Client: What are the target and the starting design, and how do they sit together?

The target is small ribosomal subunit protein uS9c from Thalassiosira pseudonana: MNTVFQKDKIGIGKRKRAVARVFLVPGTGTITINKVSGEKYLQYNTNYLNAIKAPLEKLNLTNQFDIVAIVRGGGLTGQTDSIKLGVARLLCKMEHENRLVLKPFGFLSRDARIKERKKYGLRKARKASQYSKR

The starting design is a 90-residue minibinder: GEEEEEDERRVRQVYENGREIAEIILAMFDNEAEAEAFLRFLERQKRELERALEDPDLSERERRRLRLKIRVLEVRIEYFDEVLRERRRQ

Computed backbone of the complex, before any changes:
């Protein structure tokens, strides 16, 4: 089976106006964006760099793959998010079970702001003694 | 020991299907000039790692990791160069 030339080996991420095409190759954990180092492209912003690596880190694959991305449109934040989404989608194409690990962290949605809801029930003191309108 | 065997396995994985991988990556670029710039970028990265390897204060673990990165880049550069030369003859 020749798997290296199939289009399902490229991950596509879209966020706002940014579109990223992402390929994962066996390697040592490097990042390349638009034919330059990822560090230089993202202006050495560690938050952006860590965001792009996060899907691989959750699968303990960071040192095993290099990220090669071509991104167009949008600003750097949108581009970073589109690459992260593309990496996550590609990982799920490569191994279906990866979805079980990545989905709870929100890596597979265009809106990564999903968080555990805070519960107020126990902290809202019932003012039953103050229920004086009776 | 086990670490050297793991490094050899990783280099072998990079070598496996290396030509097909180079063709897919090069297809992500819009034109030959962008592909040439990517090859020159990989060559620059290799040279930077080779300079870093010259630091006498590196630990054995740091040396091993730098050597692995250099070997991986050598394989990748070889396949990219091969594919680009073949496309120019077309």
């Amino acid at each position: 089976m020749n798997t290296v030339f199939q289009k399902d080996k490229i991950g596509i991420g879209k966020r706002k106006r940014a579109v990223a095409r992402v390929f994962l190759v066996p390697g040592t954990g490097t990042i390349t964006i638009n034919k330059v180092s990822g560090e230089k492209y993202l202006q050495y912003n560690t938050n952006y760099l860590n965001a792009i690596k996060a899907p691989l880190e959750k699968l303990n694959l960071t040192n095993q793959f290099d990220i090669v991305a071509i991104v167009r449109g949008g600003g750097l934040t949108g581009q970073t998010d589109s690459i992260k989404l593309g990496v996550a989608r590609l990982l799920c194409k490569m191994e279906h079970e990866n979805r079980l690990v990545l989905k709870p962290f929100g890596f597979l949605s265009r809106d990564a702001r999903i968080k555990e809801r805070k519960k107020y029930g126990l902290r809202k003191a019932r003012k039953a003694s103050q229920y004086s309108k009776r | 020991g086990e670490e050297e065997e793991e490094d050899e396995r990783r280099v072998r994985q990079v070598y496996e299907n290396g030509r097909e991988i180079a063709e897919i990556i090069l297809a992500m670029f819009d034109n030959e000039a962008e592909a040439e710039a990517f090859l020159r970028f990989l060559e620059r990265q290799k040279r930077e790692l080779e300079r870093a390897l010259e630091d006498p204060d590196l630990s054995e673990r740091e040396r091993r990791r730098l050597r692995l990165k250099i070997r991986v880049l050598e394989v990748r550069i070889e396949y990219f160069d091969e594919v680009l030369r073949e496309r120019r003859r077309q």

Consultant: All the structures and outcomes here are computed predictions, not measurements. The binder's first helix lies across target strands bearing Phe23, Val25, Val68 and Ile70. The following loop reaches target Lys35 and Arg72, the second helix covers target Thr32 and Lys35 to Ser37, and the third meets target Pro26, Thr28 and Asp66. Each mutant is compared with the parent sequence, meaning the best design so far, and every edit is in the binder.

Client: Is Phe38 to Tyr, in the second helix, expected to enhance or reduce affinity?

Consultant: It is expected to enhance it, so Tyr38 is carried forward. Phe38 rests against target Thr32 and Lys35, whereas Tyr only grazes those and Val68. Binder Met28 gains contact with target Ile10 and Val68. A hydroxyl may suit this partly polar spot, though the lighter touch does not itself explain the gain.

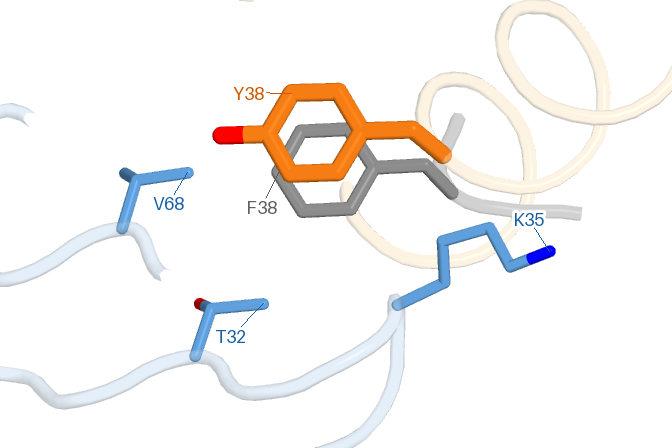
Phe38 to Tyr near target Thr32, Lys35 and Val68, with the old side chain gray, the new one orange and target residues blue. Dashes in these pictures mark polar contacts in a single prediction; the description keeps to bonds found in a majority of the models.

Client: Where does Phe29 to Thr, in the loop after the first helix, land relative to the parent sequence?

Consultant: Far below it in predicted binding. The Phe ring lies against target Lys35 and Ile70, and with Thr no reliable bound arrangement emerges. A short, polar side chain probably cannot cover that greasy surface.

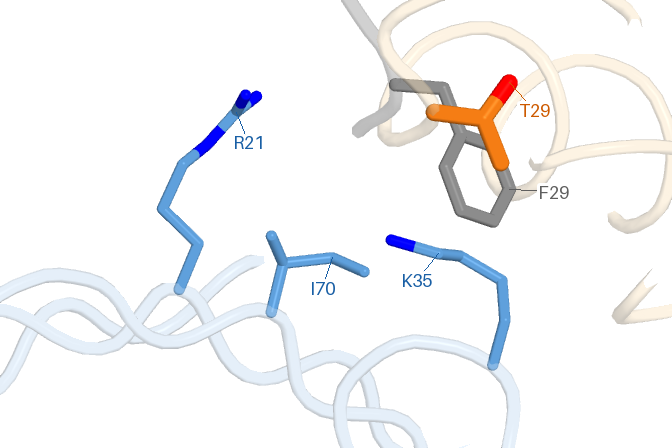
Phe29 to Thr beside target Arg21, Lys35 and Ile70.

Client: Does Arg10 to Ile in the first helix, together with Phe29 to Lys, strengthen binding?

Consultant: No, predicted binding gets much weaker, and the binder's placement is uncertain. In the parent sequence, Arg10 hydrogen-bonds to the backbone of target Gly27 and Asn63, which an Ile side chain cannot do. Lys29 would replace the ring with a positive charge near target Lys35. Either edit could be responsible.

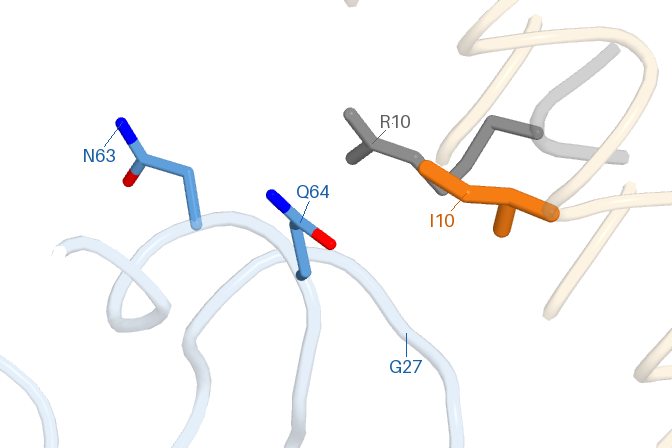
Arg10 to Ile beside target Gly27, Asn63 and Gln64.

Client: Is the Phe29 to Trp mutant a stronger binder?

Consultant: No, it is predicted to be about equivalent, and Phe stays. Trp keeps the contacts with target Lys35 and Ile70 and adds Asn34, while binder Met28 loses target Ala69. Another aromatic ring seems able to do the same job here.

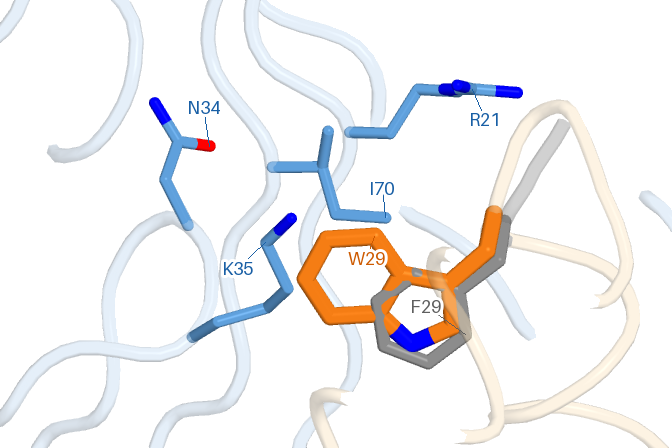
Phe29 to Trp among target Arg21, Asn34, Lys35 and Ile70.

Client: With Leu68 to Val in the third helix, does the binder hold on as well as before?

Consultant: No, it is predicted to hold on less well. Leu68 leans on target Thr28. Val is shorter and less suited to helices, which may matter, but this mutant has no dependable modelled position to confirm that.

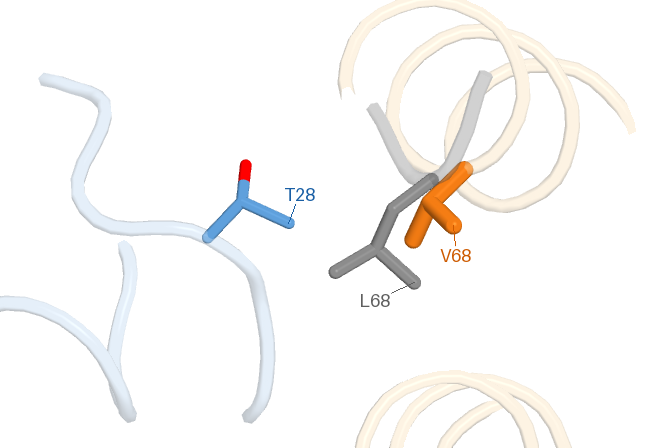
Leu68 to Val beside target Thr28.

Client: Should Tyr38 to Trp raise or lower affinity?

Consultant: It is expected to lower it. Trp presses more fully on target Thr32, Lys35 and Val68 than Tyr does, but binder Met28 loses target Val22, Val68 and Ala69. The larger ring may gain its own contacts at the expense of the first helix's fit.

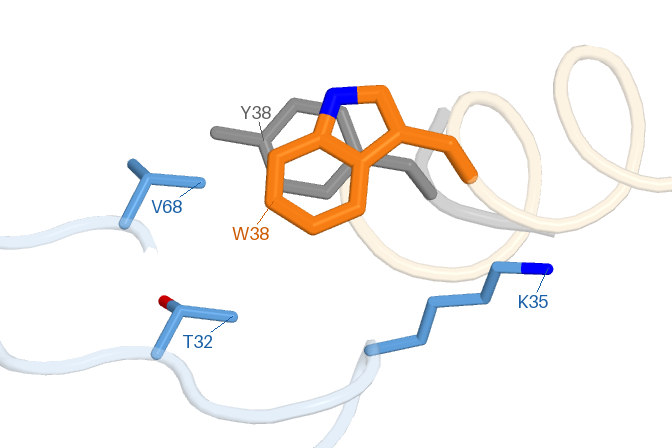
Tyr38 to Trp against target Thr32, Lys35 and Val68.

Client: Where does Ile24 to Val, in the first helix, place?

Consultant: Above the parent sequence in predicted binding, so Val24 joins Tyr38. Ile touches target Lys9, Ile10 and Phe23; Val keeps Phe23 and trades the others for Lys7. Binder Asn17 now reaches target Phe5 and binder Glu20 reaches target Lys7, although binder Ile21 and Ile25 lose target Phe23. The smaller side chain may let the target's N-terminal stretch settle along the helix.

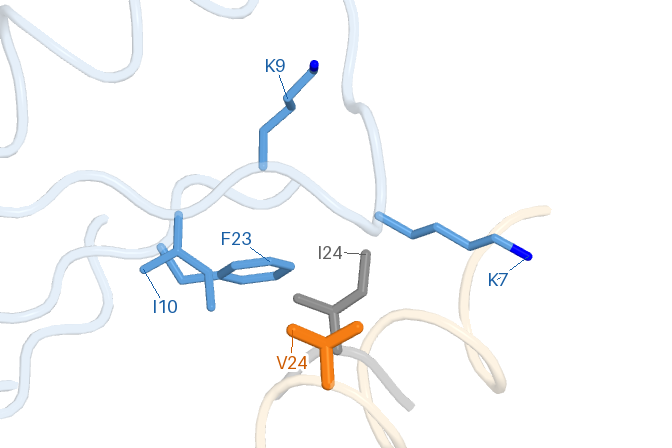
Ile24 to Val near target Lys7, Lys9, Ile10 and Phe23.

Client: Do Gln45 to Phe in the second helix and Arg65 to Asn in the third tighten binding?

Consultant: No, predicted binding is far weaker. Gln45 only brushes target Ser37, and Phe meets Thr30 instead. Arg65 hydrogen-bonds to target Asn63 and the Thr28 backbone, while the shorter Asn makes no lasting contact. Binder Asp30 also loses its salt bridge to target Arg72. The lost polar links are a plausible cause, but the edits cannot be separated.

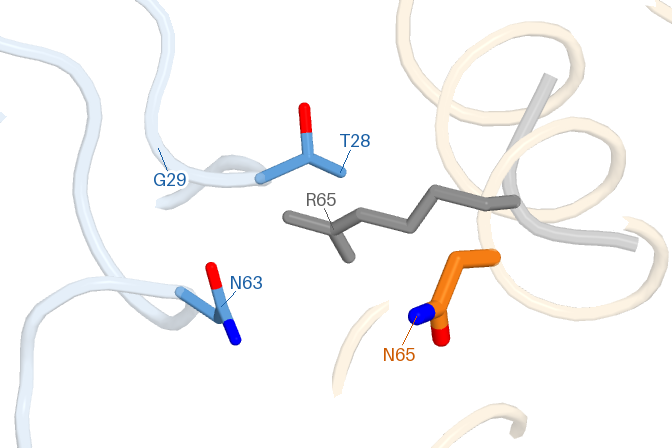
Arg65 to Asn near target Thr28, Gly29 and Asn63.

Client: Does Asn17 to Val in the first helix, with Glu34 to Gln in the second, make a stronger binder?

Consultant: No, a far weaker one by prediction. Val17 keeps Asn's contact with target Phe5 and adds Pro26, but binder Glu20 and Val24 lose target Lys7. Gln34 still touches target Lys35, without Glu's complementary charge. Either the shifted helix contacts or the missing charge could be costly.

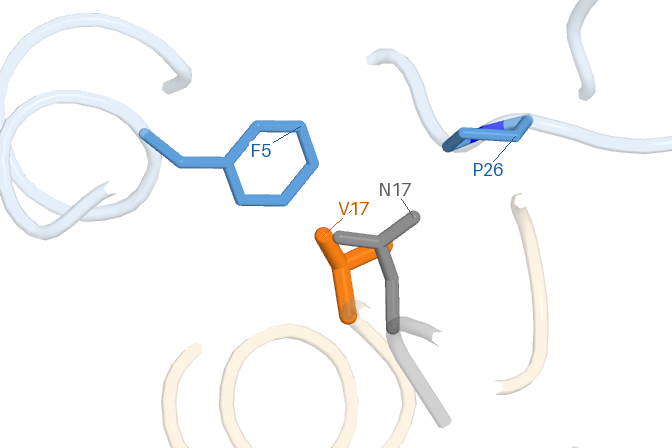
Asn17 to Val near target Phe5 and Pro26.

Client: Does the grip hold up with Arg87 to Gln, near the end of the third helix?

Consultant: No, the predicted grip is weaker. Neither residue has a steady contact with the target, and binder Met28 even gains target Val68, so the contacts do not explain this.

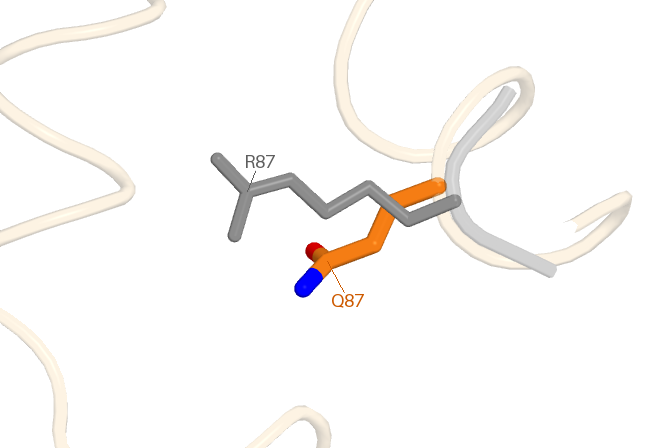
Arg87 to Gln, with no target residue close enough to draw.

Client: What is Arg10 to Pro expected to do to affinity?

Consultant: Reduce it greatly, by prediction. Arg's hydrogen bonds to the backbone of target Gly27 and Asn63 disappear, and Pro just skims those residues and Pro26. Binder Arg65 also loses its bond to the target's Thr28 backbone. Pro offers little replacement contact and, lacking a backbone NH, probably disturbs the helix.

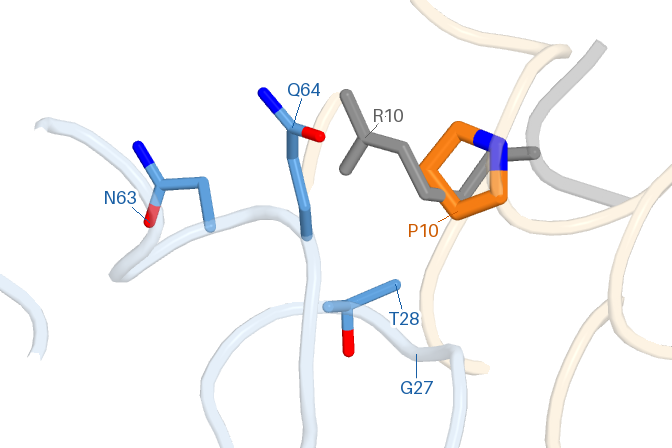
Arg10 to Pro near target Gly27, Thr28, Asn63 and Gln64.

Client: Where does Arg10 to Leu, combined with Glu34 to Asp, land?

Consultant: Far above the parent sequence in predicted binding, and both edits are kept. Leu10 gives up Arg's hydrogen bonds and nestles against target Pro26 and Gly27. Asp34 keeps Glu's contact with target Lys35 and adds a salt bridge to it. Binder Ile21 and Ile25 regain target Phe23, though binder Arg65 loses its bond to target Asn63. A helix-friendly hydrophobe and a well-placed charge both make sense, but neither can be credited alone.

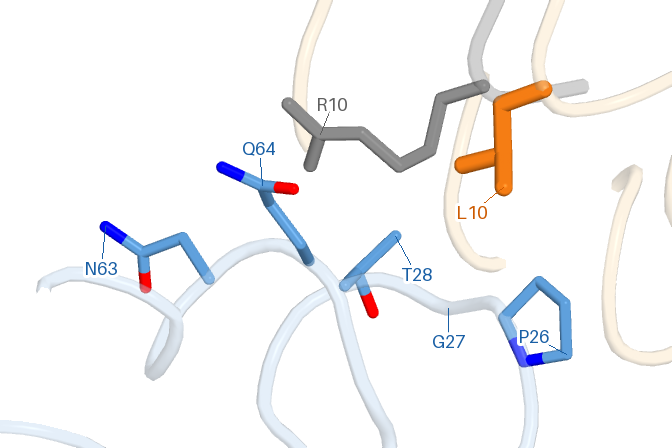
Arg10 to Leu near target Pro26, Gly27, Asn63 and Gln64.

Client: Is binding strengthened by Ile25 to Leu in the first helix plus Ala33 to Glu in the second?

Consultant: No, it is predicted to weaken. Leu25 touches target Phe23 and Val68 just as Ile does, and position 33 stays off the interface with either residue. Binder Glu20 switches its salt bridge from target Lys7 to Lys9, and binder Asn17 loses target Phe5. That rearrangement may be the cost, whichever edit drives it.

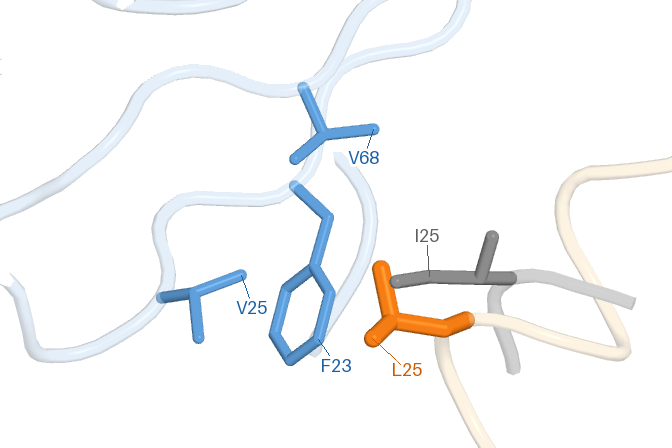
Ile25 to Leu against target Phe23, Val25 and Val68.

Client: On the current parent sequence, is Phe29 to Trp a stronger binder?

Consultant: No, this time it is predicted to be weaker. Trp again adds target Asn34 to Lys35 and Ile70, but binder Glu20 loses its salt bridge to target Lys7 and binder Ile25 loses target Val68. Whether the extra bulk is tolerated apparently depends on the surrounding sequence.

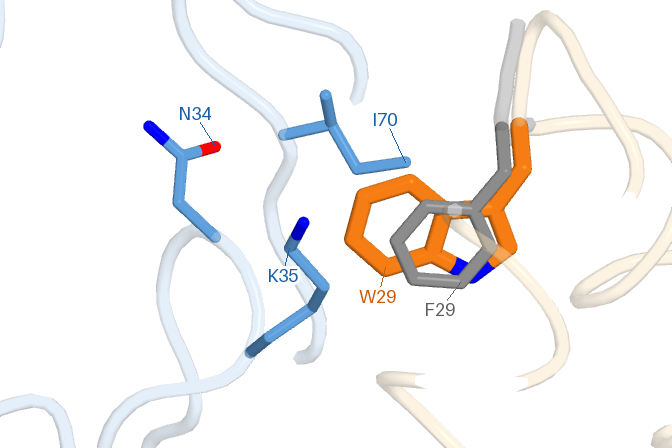
Phe29 to Trp beside target Asn34, Lys35 and Ile70.

Client: With Met28 to Phe, at the end of the first helix, does the binder hold on as well?

Consultant: No, its predicted hold is far poorer. Met28 lies against target Arg21, Val22, Phe23 and Ile70, and its backbone hydrogen-bonds to that arginine. Phe gains target Ile10 but loses Val22 and the hydrogen bond, and binder Glu20's salt bridge to target Lys7 goes too. A rigid ring probably fits less snugly than the flexible Met chain.

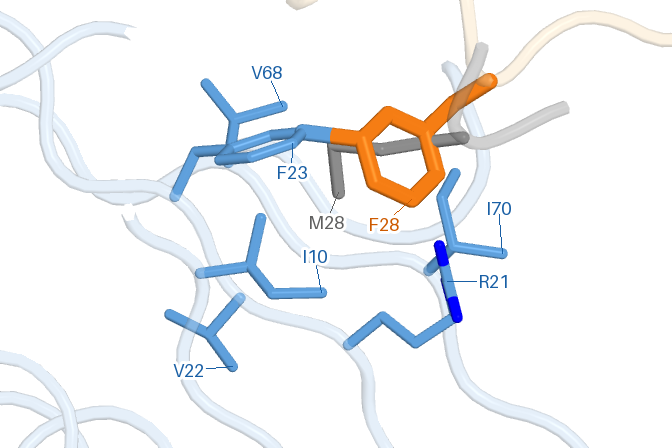
Met28 to Phe among target Ile10, Arg21, Val22, Phe23 and Ile70.

Client: Is Leu53 to Ala, in the second helix, expected to help or hurt affinity?

Consultant: It is expected to hurt. Neither residue makes steady contact with the target. Binder Val24 and Met28 gain target Ile10, while binder Glu20's salt bridge to target Lys7 is lost. Leu may support the binder's own fold, but the contacts do not establish that.

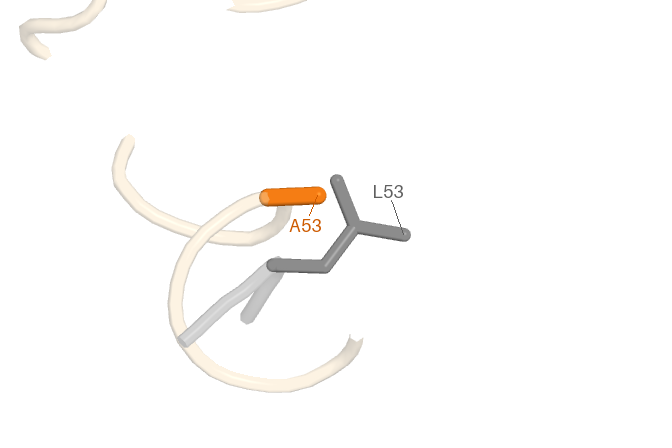
Leu53 to Ala, with no target residue near enough to show.

Client: Which design is best overall?

Consultant: The one carrying Arg10 to Leu, Ile24 to Val, Glu34 to Asp and Phe38 to Tyr. It is predicted to bind far better than the start, with a confidently modelled interface.

Its sequence is: GEEEEEDERLVRQVYENGREIAEVILAMFDNEADAEAYLRFLERQKRELERALEDPDLSERERRRLRLKIRVLEVRIEYFDEVLRERRRQ

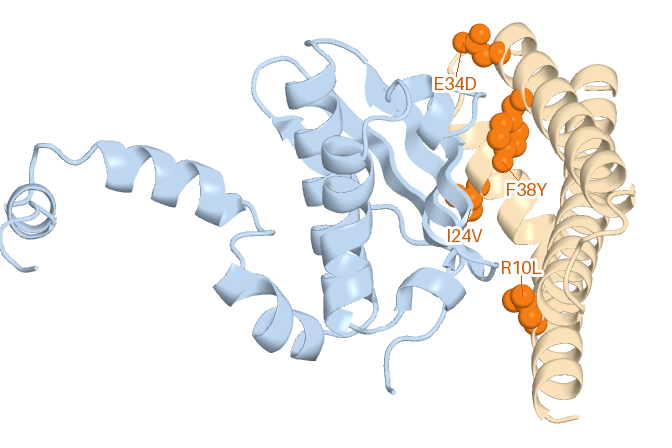
The whole final complex, with the target pale blue, the binder pale orange and side chains that differ from the start as orange spheres.

Client: So what does this target want from a binder?

Consultant: The predictions favor a closely fitted hydrophobic center. Binder Ile21, a compact Val24, Ile25 and a flexible Met28 surround target Phe23, and an aromatic Phe29 covers target Lys35 and Ile70. Binder Tyr38 and Phe41 lie over target Thr32 and Lys35, while Leu68 rests on target Thr28.

Around that center, the favored design sets acidic residues against basic ones: binder Glu20 with target Lys7, Asp30 with target Arg21 and Arg72, and Asp34 with target Lys35. Asp34 is favored as a pair with Leu10, which sits on target Pro26 and Gly27. The long binder side chains Arg65 and Arg76 reach the target backbone at Thr28 and Pro26, with Arg76 also pairing with target Asp66.

The predictions argue against Pro at binder position 10, Phe at 28, a small polar residue at 29, Trp at 38 and Val at 68, and Trp at 29 is neutral at best. They also favor keeping Leu53 and Arg87, even though neither steadily touches the target.